The target is a DUF494 domain-containing protein from Deferribacter.

Target sequence: MMEKILIALNMIVDFVESYELIDEIDIATMLYKSGFEKYEIRQVLSYLDFGNFTPTNGVRYFSKSEKDKFTEAGMQYIQKLQLSGAVDLLVIEELIDRCMDVDGKVDVENIKQTLLYILIERRKLIDFDNGSMDEFVN

Starting nanobody, numbered sequentially along the chain: QVQLVESGGALVQPGGSLRLSCAASGFTVSTATMRWYRQAPGKEREWVAGMNAFDGDTSYEDSVKGRFTISRDDARNTVYLQMNSLKPEDTAVYYCNVKGRYDYWGQGTQVTVSS

Modelled complex:
């Protein structure tokens, strides 16, 4: 189960790179045509923020220091991620913040890996809060 | 800033043809699922056609299959709806649509099919 979730999340992270304006239906369709079942797709989509945004008036702009840190393709990826609505802007801020701590220039592959880590880490925190009684039983 | 501007709506006779255009800015049409909707007087807006971002597959509402064709011109960042064998029931305002973080619509273009 977790192995399948990681595969699907990597596919979504790559999908964002290739496609600018995508919604939850686009991602569900891509996963379905790739052989995922409906219940698996729902589970994977629970790692994302579709339909649960904090309202915002615009695009997040990069500061000079951030522009110096990211490759052009990396900045484009983050902009595509924003436009998709797959994650809340708080996730975008955390992603950029973690990338600023990386040594050297940050490229698309660094960003994708960092995003994947954030989504998984966030889910573990949610599952911990919801399943705290399970932890005590074990 | 995402913007969509439709054009090409006109008055045509039944059986005629018309091509609608949707000029997009703020994103690349080849990397998004592009959709056409229409709204007839007194009716709710209904989906007409779509071109899927993922694989470029096209799909159509049953009443327009075989008559309407969605296509795109990547060099002009423009999506088209070719409408053939037009019928009076195709009379509507036609809207271009893309979905992402927000639901984006153009202003619409009027198509009237009348003798």
């Amino acid at each position: 189960m977790m192995e399948k979730i990681l595969i699907a999340l990597n596919m979504i992270v790559d999908f964002v790179e290739s496609y600018e304006l995508i919604d939850e239906i686009d991602i569900a369709t891509m996963l379905y045509k790739s052989g995922f079942e409906k219940y698996e797709i729902r589970q994977v989509l629970s790692y994302l923020d579709f339909g649960n945004f904090t309202p915002t008036n615009g695009v997040r702009y990069f500061s000079k220091s951030e522009k110096d840190k990211f490759t052009e393709a990396g900045m484009q990826y983050i902009q595509k991620l924003q436009l998709s609505g797959a994650v809340d802007l708080l996730v975008i801020e955390e992603l950029i913040d973690r990338c600023m701590d990386v040594d050297g220039k940050v490229d698309v592959e660094n960003i994708k890996q960092t995003l994947l880590y954030i989504l998984i880490e966030r889910r573990k925190l949610i599952d911990f809060d919801n399943g705290s009684m399970d932890e005590f039983v074990n | 800033q995402v913007q969509l501007v439709e054009s090409g709506g006109a008055l045509v006779q039944p059986g005629g043809s018309l091509r609608l255009s949707c000029a997009a800015s703020g994103f690349t049409v080849s990397t998004a699922t592009m959709r056409w909707y229409r709204q007839a007087p007194g009716k709710e807006r209904e989906w007409v056609a779509g071109m899927n971002a993922f694989d470029g597959d096209t799909s159509y509402e049953d009443s327009v299959k075989g008559r309407f064709t969605i296509s795109r011109d990547d060099a002009r960042n423009t999506v088209y709806l070719q409408m053939n064998s037009l019928k009076p029931e195709d009379t509507a305002v036609y809207y271009c649509n893309v979905k992402g973080r927000y639901d984006y619509w153009g202003q619409g273009t009027q198509v009237t099919v009348s003798s």

All structures and binding effects described here were computed, not measured.

## Variant 1

The nanobody's CDR2 received N52->T and F54->M, and the predicted effect was negative. F54 had rested against the target's F15, M30 and K33, while N52 only grazed the target. The variant could not be placed reliably, but methionine may have covered that patch less well than a flat ring. The starting design remained the reference, the best design so far.

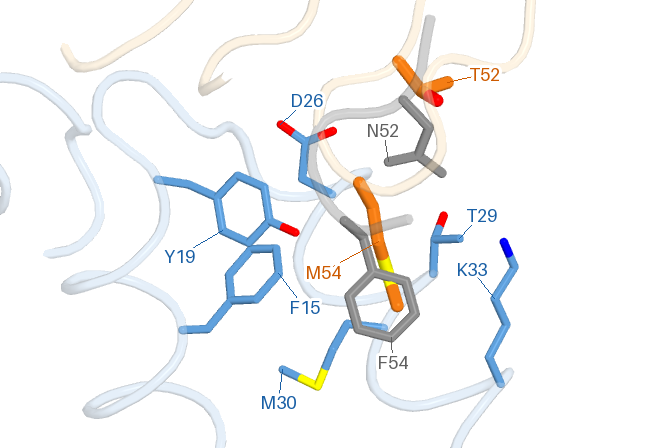
F54->M and N52->T near target F15, M30 and K33, with old side chains gray, new ones orange and target residues blue. These views use one predicted model apiece and draw its polar contacts as dashes; the text counts only contacts that most of the models share.

## Variant 2

Pairing F27->V in CDR1 with Y104->R in CDR3 had a strongly negative predicted effect. F27 had leaned on target L21, which Y104 also brushed. No dependable complex emerged, though replacing both rings plausibly stripped nonpolar cover from this leucine.

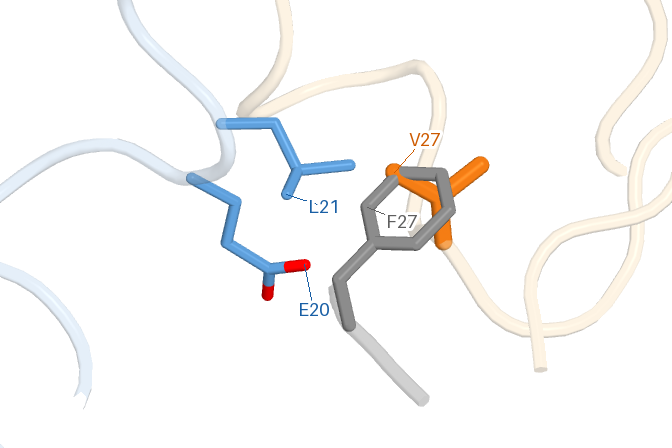
F27->V beside target E20 and L21.

## Variant 3

For the single CDR3 swap G100->K, the predicted effect was strongly negative. Glycine had lain close to target L21, I22, L83 and S84 with little contact. Lysine's position was uncertain; it may have been too large for the space, or the loop may have needed glycine's backbone freedom.

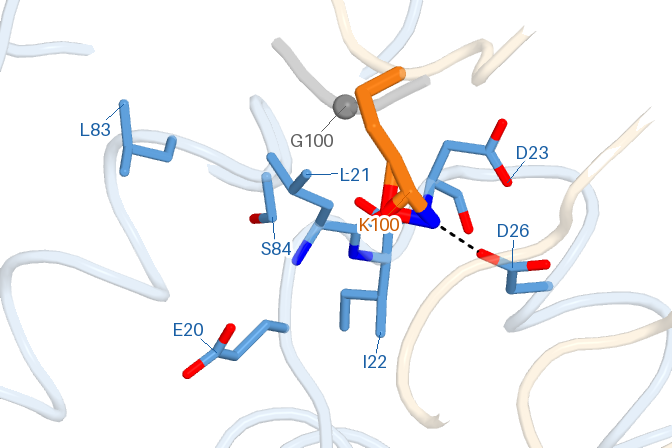
G100->K among target L21, I22, L83 and S84.

## Variant 4

Together, G26->D and T33->I in CDR1 and F54->Y in CDR2 gave a negative predicted effect. Binder G26 had no lasting contact, but T33 had hydrogen-bonded to target D26, which isoleucine's side chain cannot do. Tyrosine added a hydroxyl to a ring that had occupied a largely nonpolar patch. With no trustworthy model of the complex, the cause stayed open.

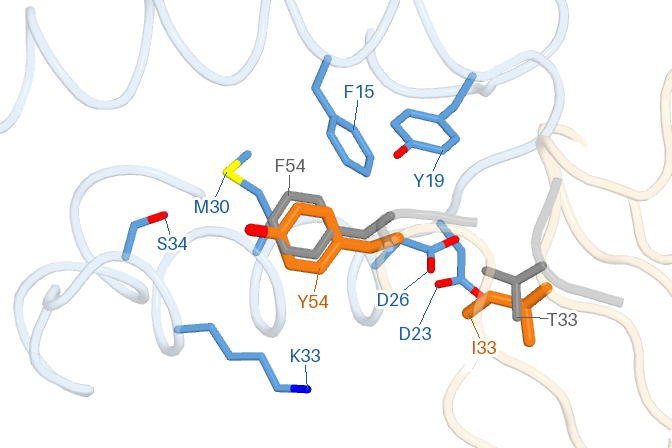
F54->Y and T33->I near target F15, D26 and M30.

## Variant 5

With M34->V in CDR1 and K99->P in CDR3, the predicted effect was positive. K99 had touched target D23, whereas proline lay against both I22 and D23. Position 34 made no steady contact in either form. Binder T33 gained a backbone-to-backbone hydrogen bond with target L21, although T31 lost some contact with target E20, and F54 left target K33.

Proline may have stiffened the loop while adding nonpolar contact, but neither swap was tested alone. Both entered the reference.

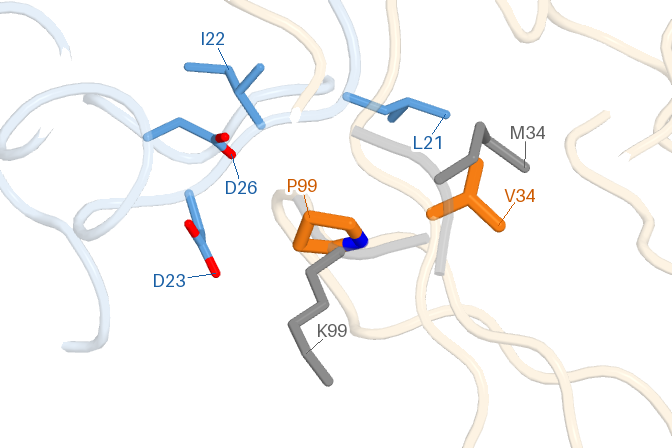
K99->P and M34->V with target L21, I22, D23 and D26.

## Variant 6

The predicted effect of S30->F, T33->S and R101->V was strongly negative. In CDR3, R101 had nestled against target F53, L83, G85 and L89 and hydrogen-bonded to the backbone of V87. Valine lacks arginine's reach and polar tip. In CDR1, S30 had skimmed target Y19, and T33 had bonded to target L21 and D26. The new contacts could not be established.

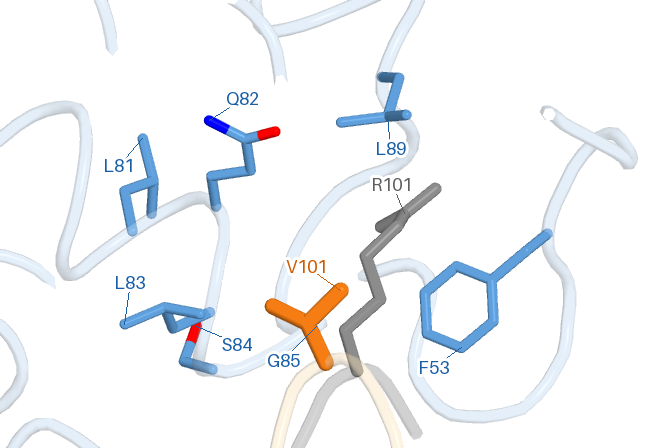
R101->V, laid onto the earlier design's pose, near target F53, L83, G85 and L89.

## Variant 7

Combining G26->E, T33->S and R101->N produced a negative predicted effect. The binding arrangement was unresolved. Serine kept a hydroxyl at position 33, and asparagine can donate hydrogen bonds, but it was probably too short to span the surface that arginine had covered.

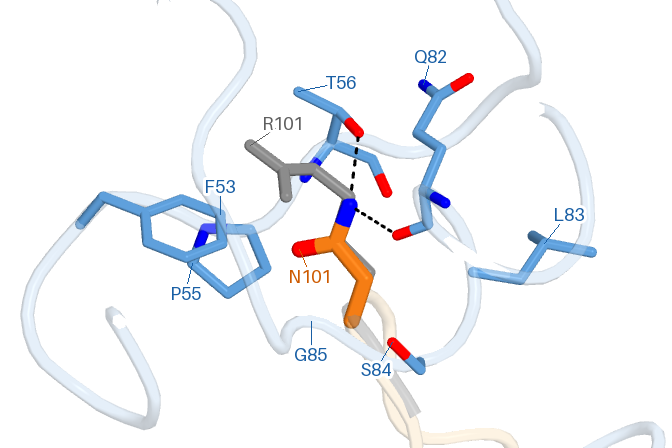
R101->N near target F53, T56, L83 and G85.

## Variant 8

T31->M in CDR1 came with Y102->P and Y104->F in CDR3, for a positive predicted effect. Methionine kept threonine's backbone hydrogen bond to target E20, added another to L21 and settled against Y19 and E20. Positions 102 and 104 remained in only light contact.

Elsewhere, binder T28 gained a hydrogen bond to target E20 and F54 returned to target K33, while R101 lost its bonds to target L83 and V87 and its contact with L89. A closer fit along the target's Y19 to L21 stretch was a plausible source of the gain. All three swaps were carried forward.

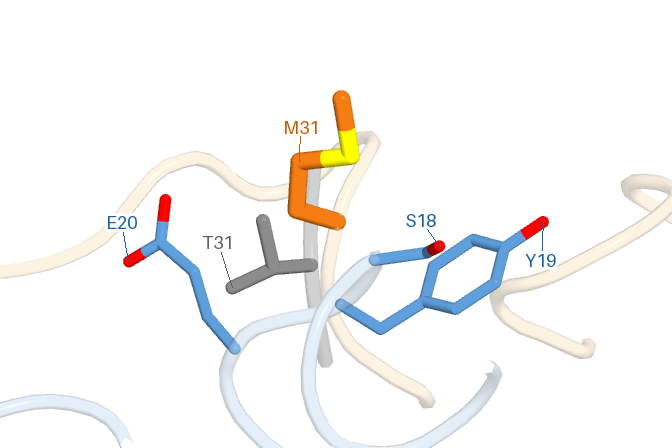
T31->M beside target S18, Y19 and E20.

## Variant 9

For R35->K, G100->Y and R101->I, the predicted effect was strongly negative. The nanobody was modelled in a different pose, with Y100 against target N10 and I101 faintly touching target L6 and N10. In CDR1, R35 had formed a salt bridge with target D23; lysine kept the charge but found no steady partner. Any of the swaps could have caused the move.

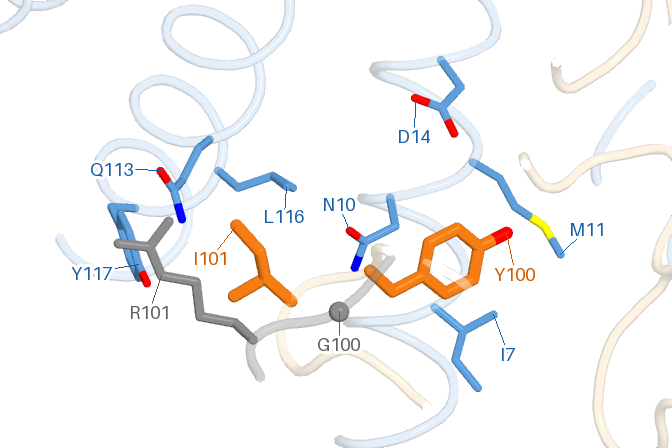
R101->I and G100->Y, with the old binder laid onto the new pose, near target I7, N10 and M11.

## Variant 10

A negative predicted effect followed M31->T, N52->Y and P99->A. Threonine hydrogen-bonded to target E20 but lacked methionine's backbone bond to L21. Alanine touched only target D23, where proline had also met L21 and I22, and tyrosine at 52 added no firm contact. Binder A32 and T33 lost their hold on target L21 too, suggesting a general loosening around that residue.

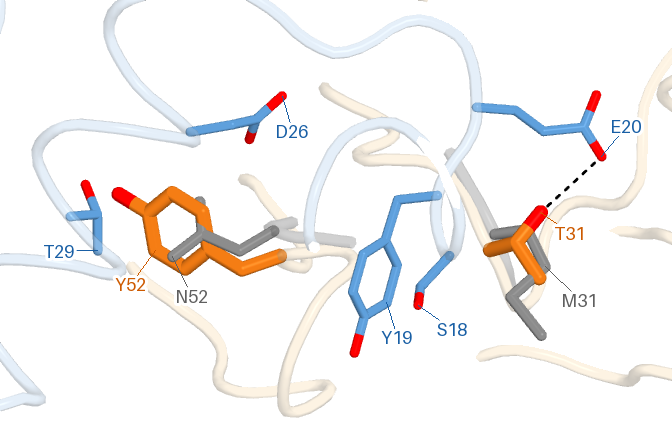
M31->T and N52->Y near target Y19, E20, D26 and T29.

## Variant 11

On its own, D103->P in CDR3 had a positive predicted effect. Neither residue made steady contact with the target. Nearby, R101 gained a hydrogen bond to the backbone of target G85 and lost contact with L83. The benefit was presumably indirect, perhaps from restraining the loop or removing a negative charge from a binder facing an acidic target. This variant became the reference.

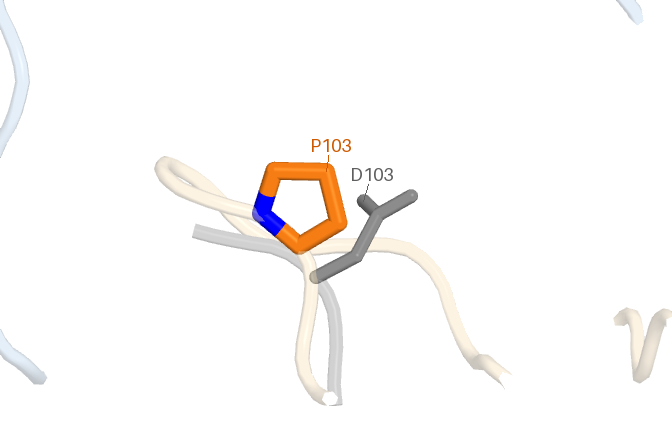
D103->P, with no target residue close enough to be drawn.

## Variant 12

When P99->A was made alone, the predicted effect was strongly negative. Alanine still reached target I22 and D23 but no longer L21, and R101 lost its hydrogen bond to the backbone of target N52. This isolated the value of proline here: its ring probably both covered the leucine and helped set the shape of CDR3.

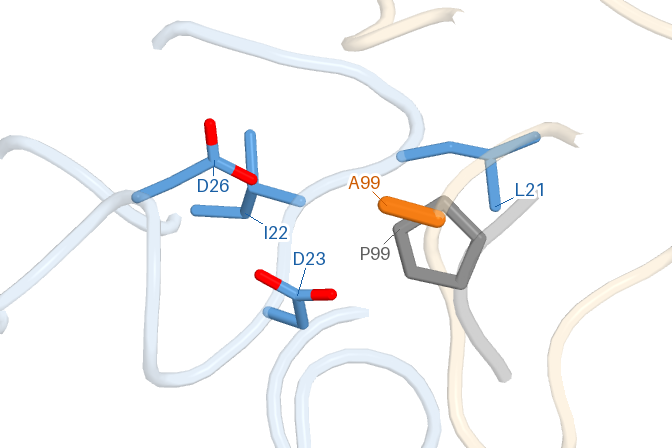
P99->A beside target L21, I22 and D23.

## Variant 13

F27->R, F54->W and R101->F had a strongly negative predicted effect, with no reliable placement on the target. Arginine put a charge where F27 had covered target L21, and tryptophan enlarged an already well-surrounded ring. R101 had hydrogen-bonded to the target backbone at D49, N52 and G85, which a phenylalanine side chain cannot do.

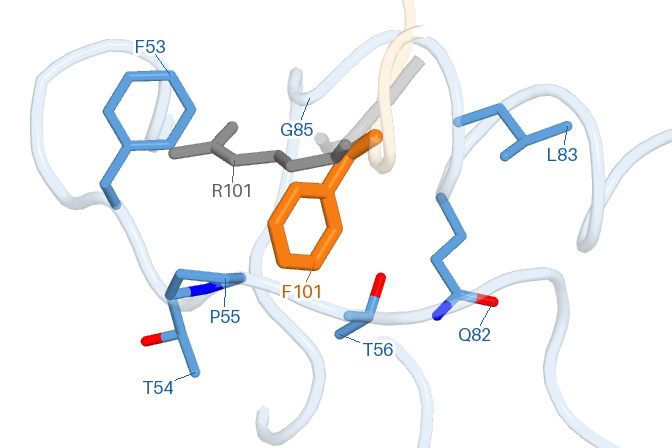
R101->F, laid onto the earlier design's pose, near target F53, T56 and G85.

## Variant 14

The predicted effect was strongly negative for T28->M in CDR1 with F104->I in CDR3. T28 had hydrogen-bonded to target E20, and F104 had come to rest on target L83. The new geometry was uncertain, but losing the hydroxyl, the ring or both could explain the result.

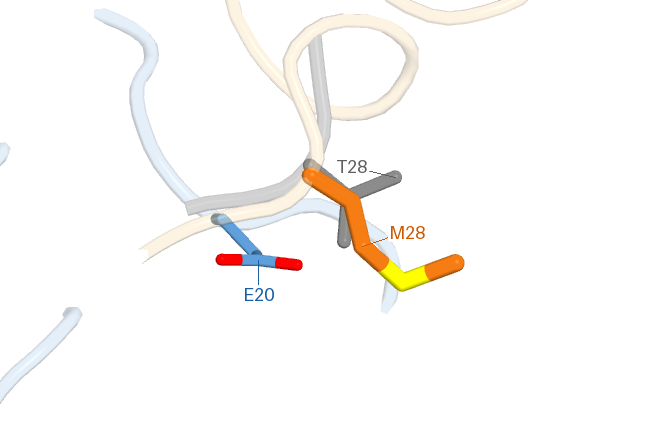
T28->M, laid onto the earlier design's pose, beside target E20.

## Variant 15

D57->G in CDR2, together with R101->I, gave a strongly negative predicted effect. Glycine removed the carboxylate that had formed a salt bridge with target K33, and isoleucine could not supply arginine's side-chain hydrogen bonds. No convincing complex was obtained, and the two losses could not be separated.

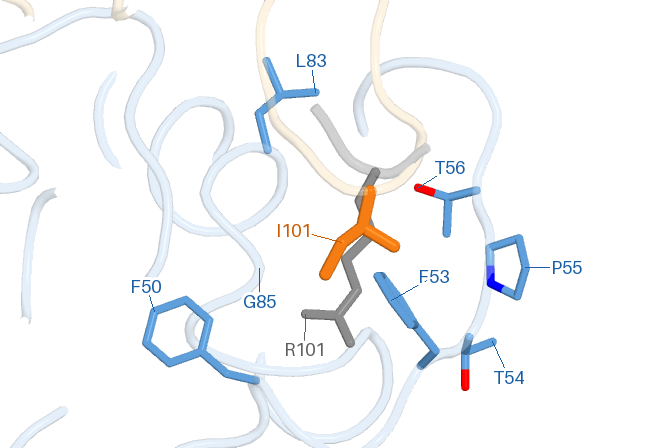
R101->I, laid onto the earlier design's pose, near target F53, T56 and G85.

## Variant 16

The lone swap F54->L had a roughly neutral predicted effect. Leucine retained contact with target F15 and M30 and the backbone hydrogen bond to Y19, while giving up packing against Y19, T29 and K33. An aromatic ring therefore seemed dispensable if a suitably shaped nonpolar side chain took its place. The reference kept F54.

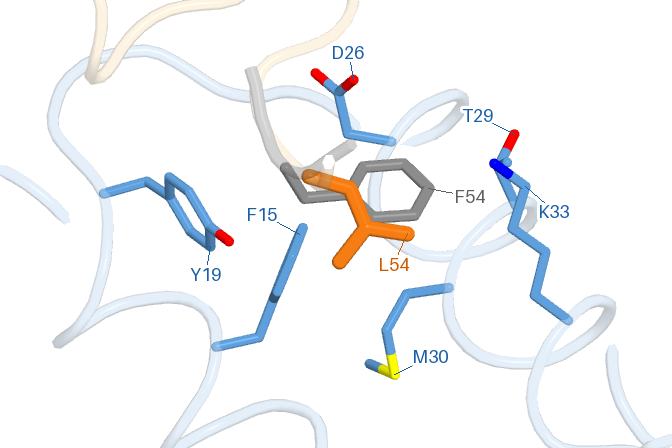
F54->L near target F15, Y19 and M30.

## Variant 17

For M31->D, the predicted effect was negative. Aspartate preserved the backbone bonds to target E20 and L21, but lost the contact with Y19 and brought its negative charge close to that of E20. Repulsion and reduced nonpolar contact probably both contributed.

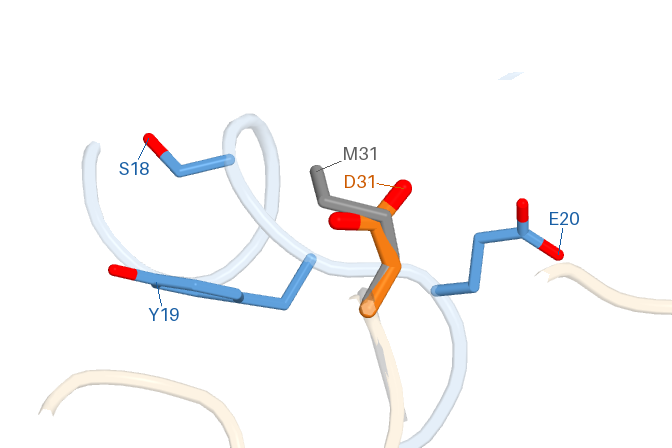
M31->D beside target S18, Y19 and E20.

## The resulting design

The best design overall was variant 11, carrying T31->M, M34->V, K99->P, Y102->P, D103->P and Y104->F. Relative to the start, their combined predicted effect was strongly positive, and the interface was modelled with confidence.

Final sequence: QVQLVESGGALVQPGGSLRLSCAASGFTVSMATVRWYRQAPGKEREWVAGMNAFDGDTSYEDSVKGRFTISRDDARNTVYLQMNSLKPEDTAVYYCNVPGRPPFWGQGTQVTVSS

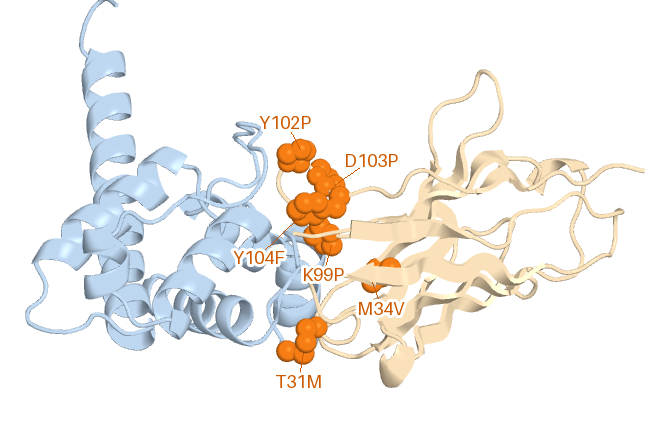
The whole final complex, with the target pale blue, the binder pale orange and side chains that differ from the start as orange spheres.

The predictions favored a binder that surrounded target L21 with nonpolar side chains (F27, A32, V98 and P99) and paired its CDR1 backbone with target E20 and L21. At binder position 31, methionine was preferred to an acid. In CDR3, they favored proline at 99 and 103 and glycine at 100, while either phenylalanine or leucine at 54 suited target F15 and M30.

The favored polar contacts joined binder T28 to target E20, T33 to target D26, R35 to target D23, D55 and D57 to target K33, and R101 to the target backbone. Their individual worth was less certain, since none was swapped alone, although every variant lacking R101 fared worse. The predictions argued most directly against a negative charge at 31, trimming P99 to alanine, and a large side chain such as lysine at 100.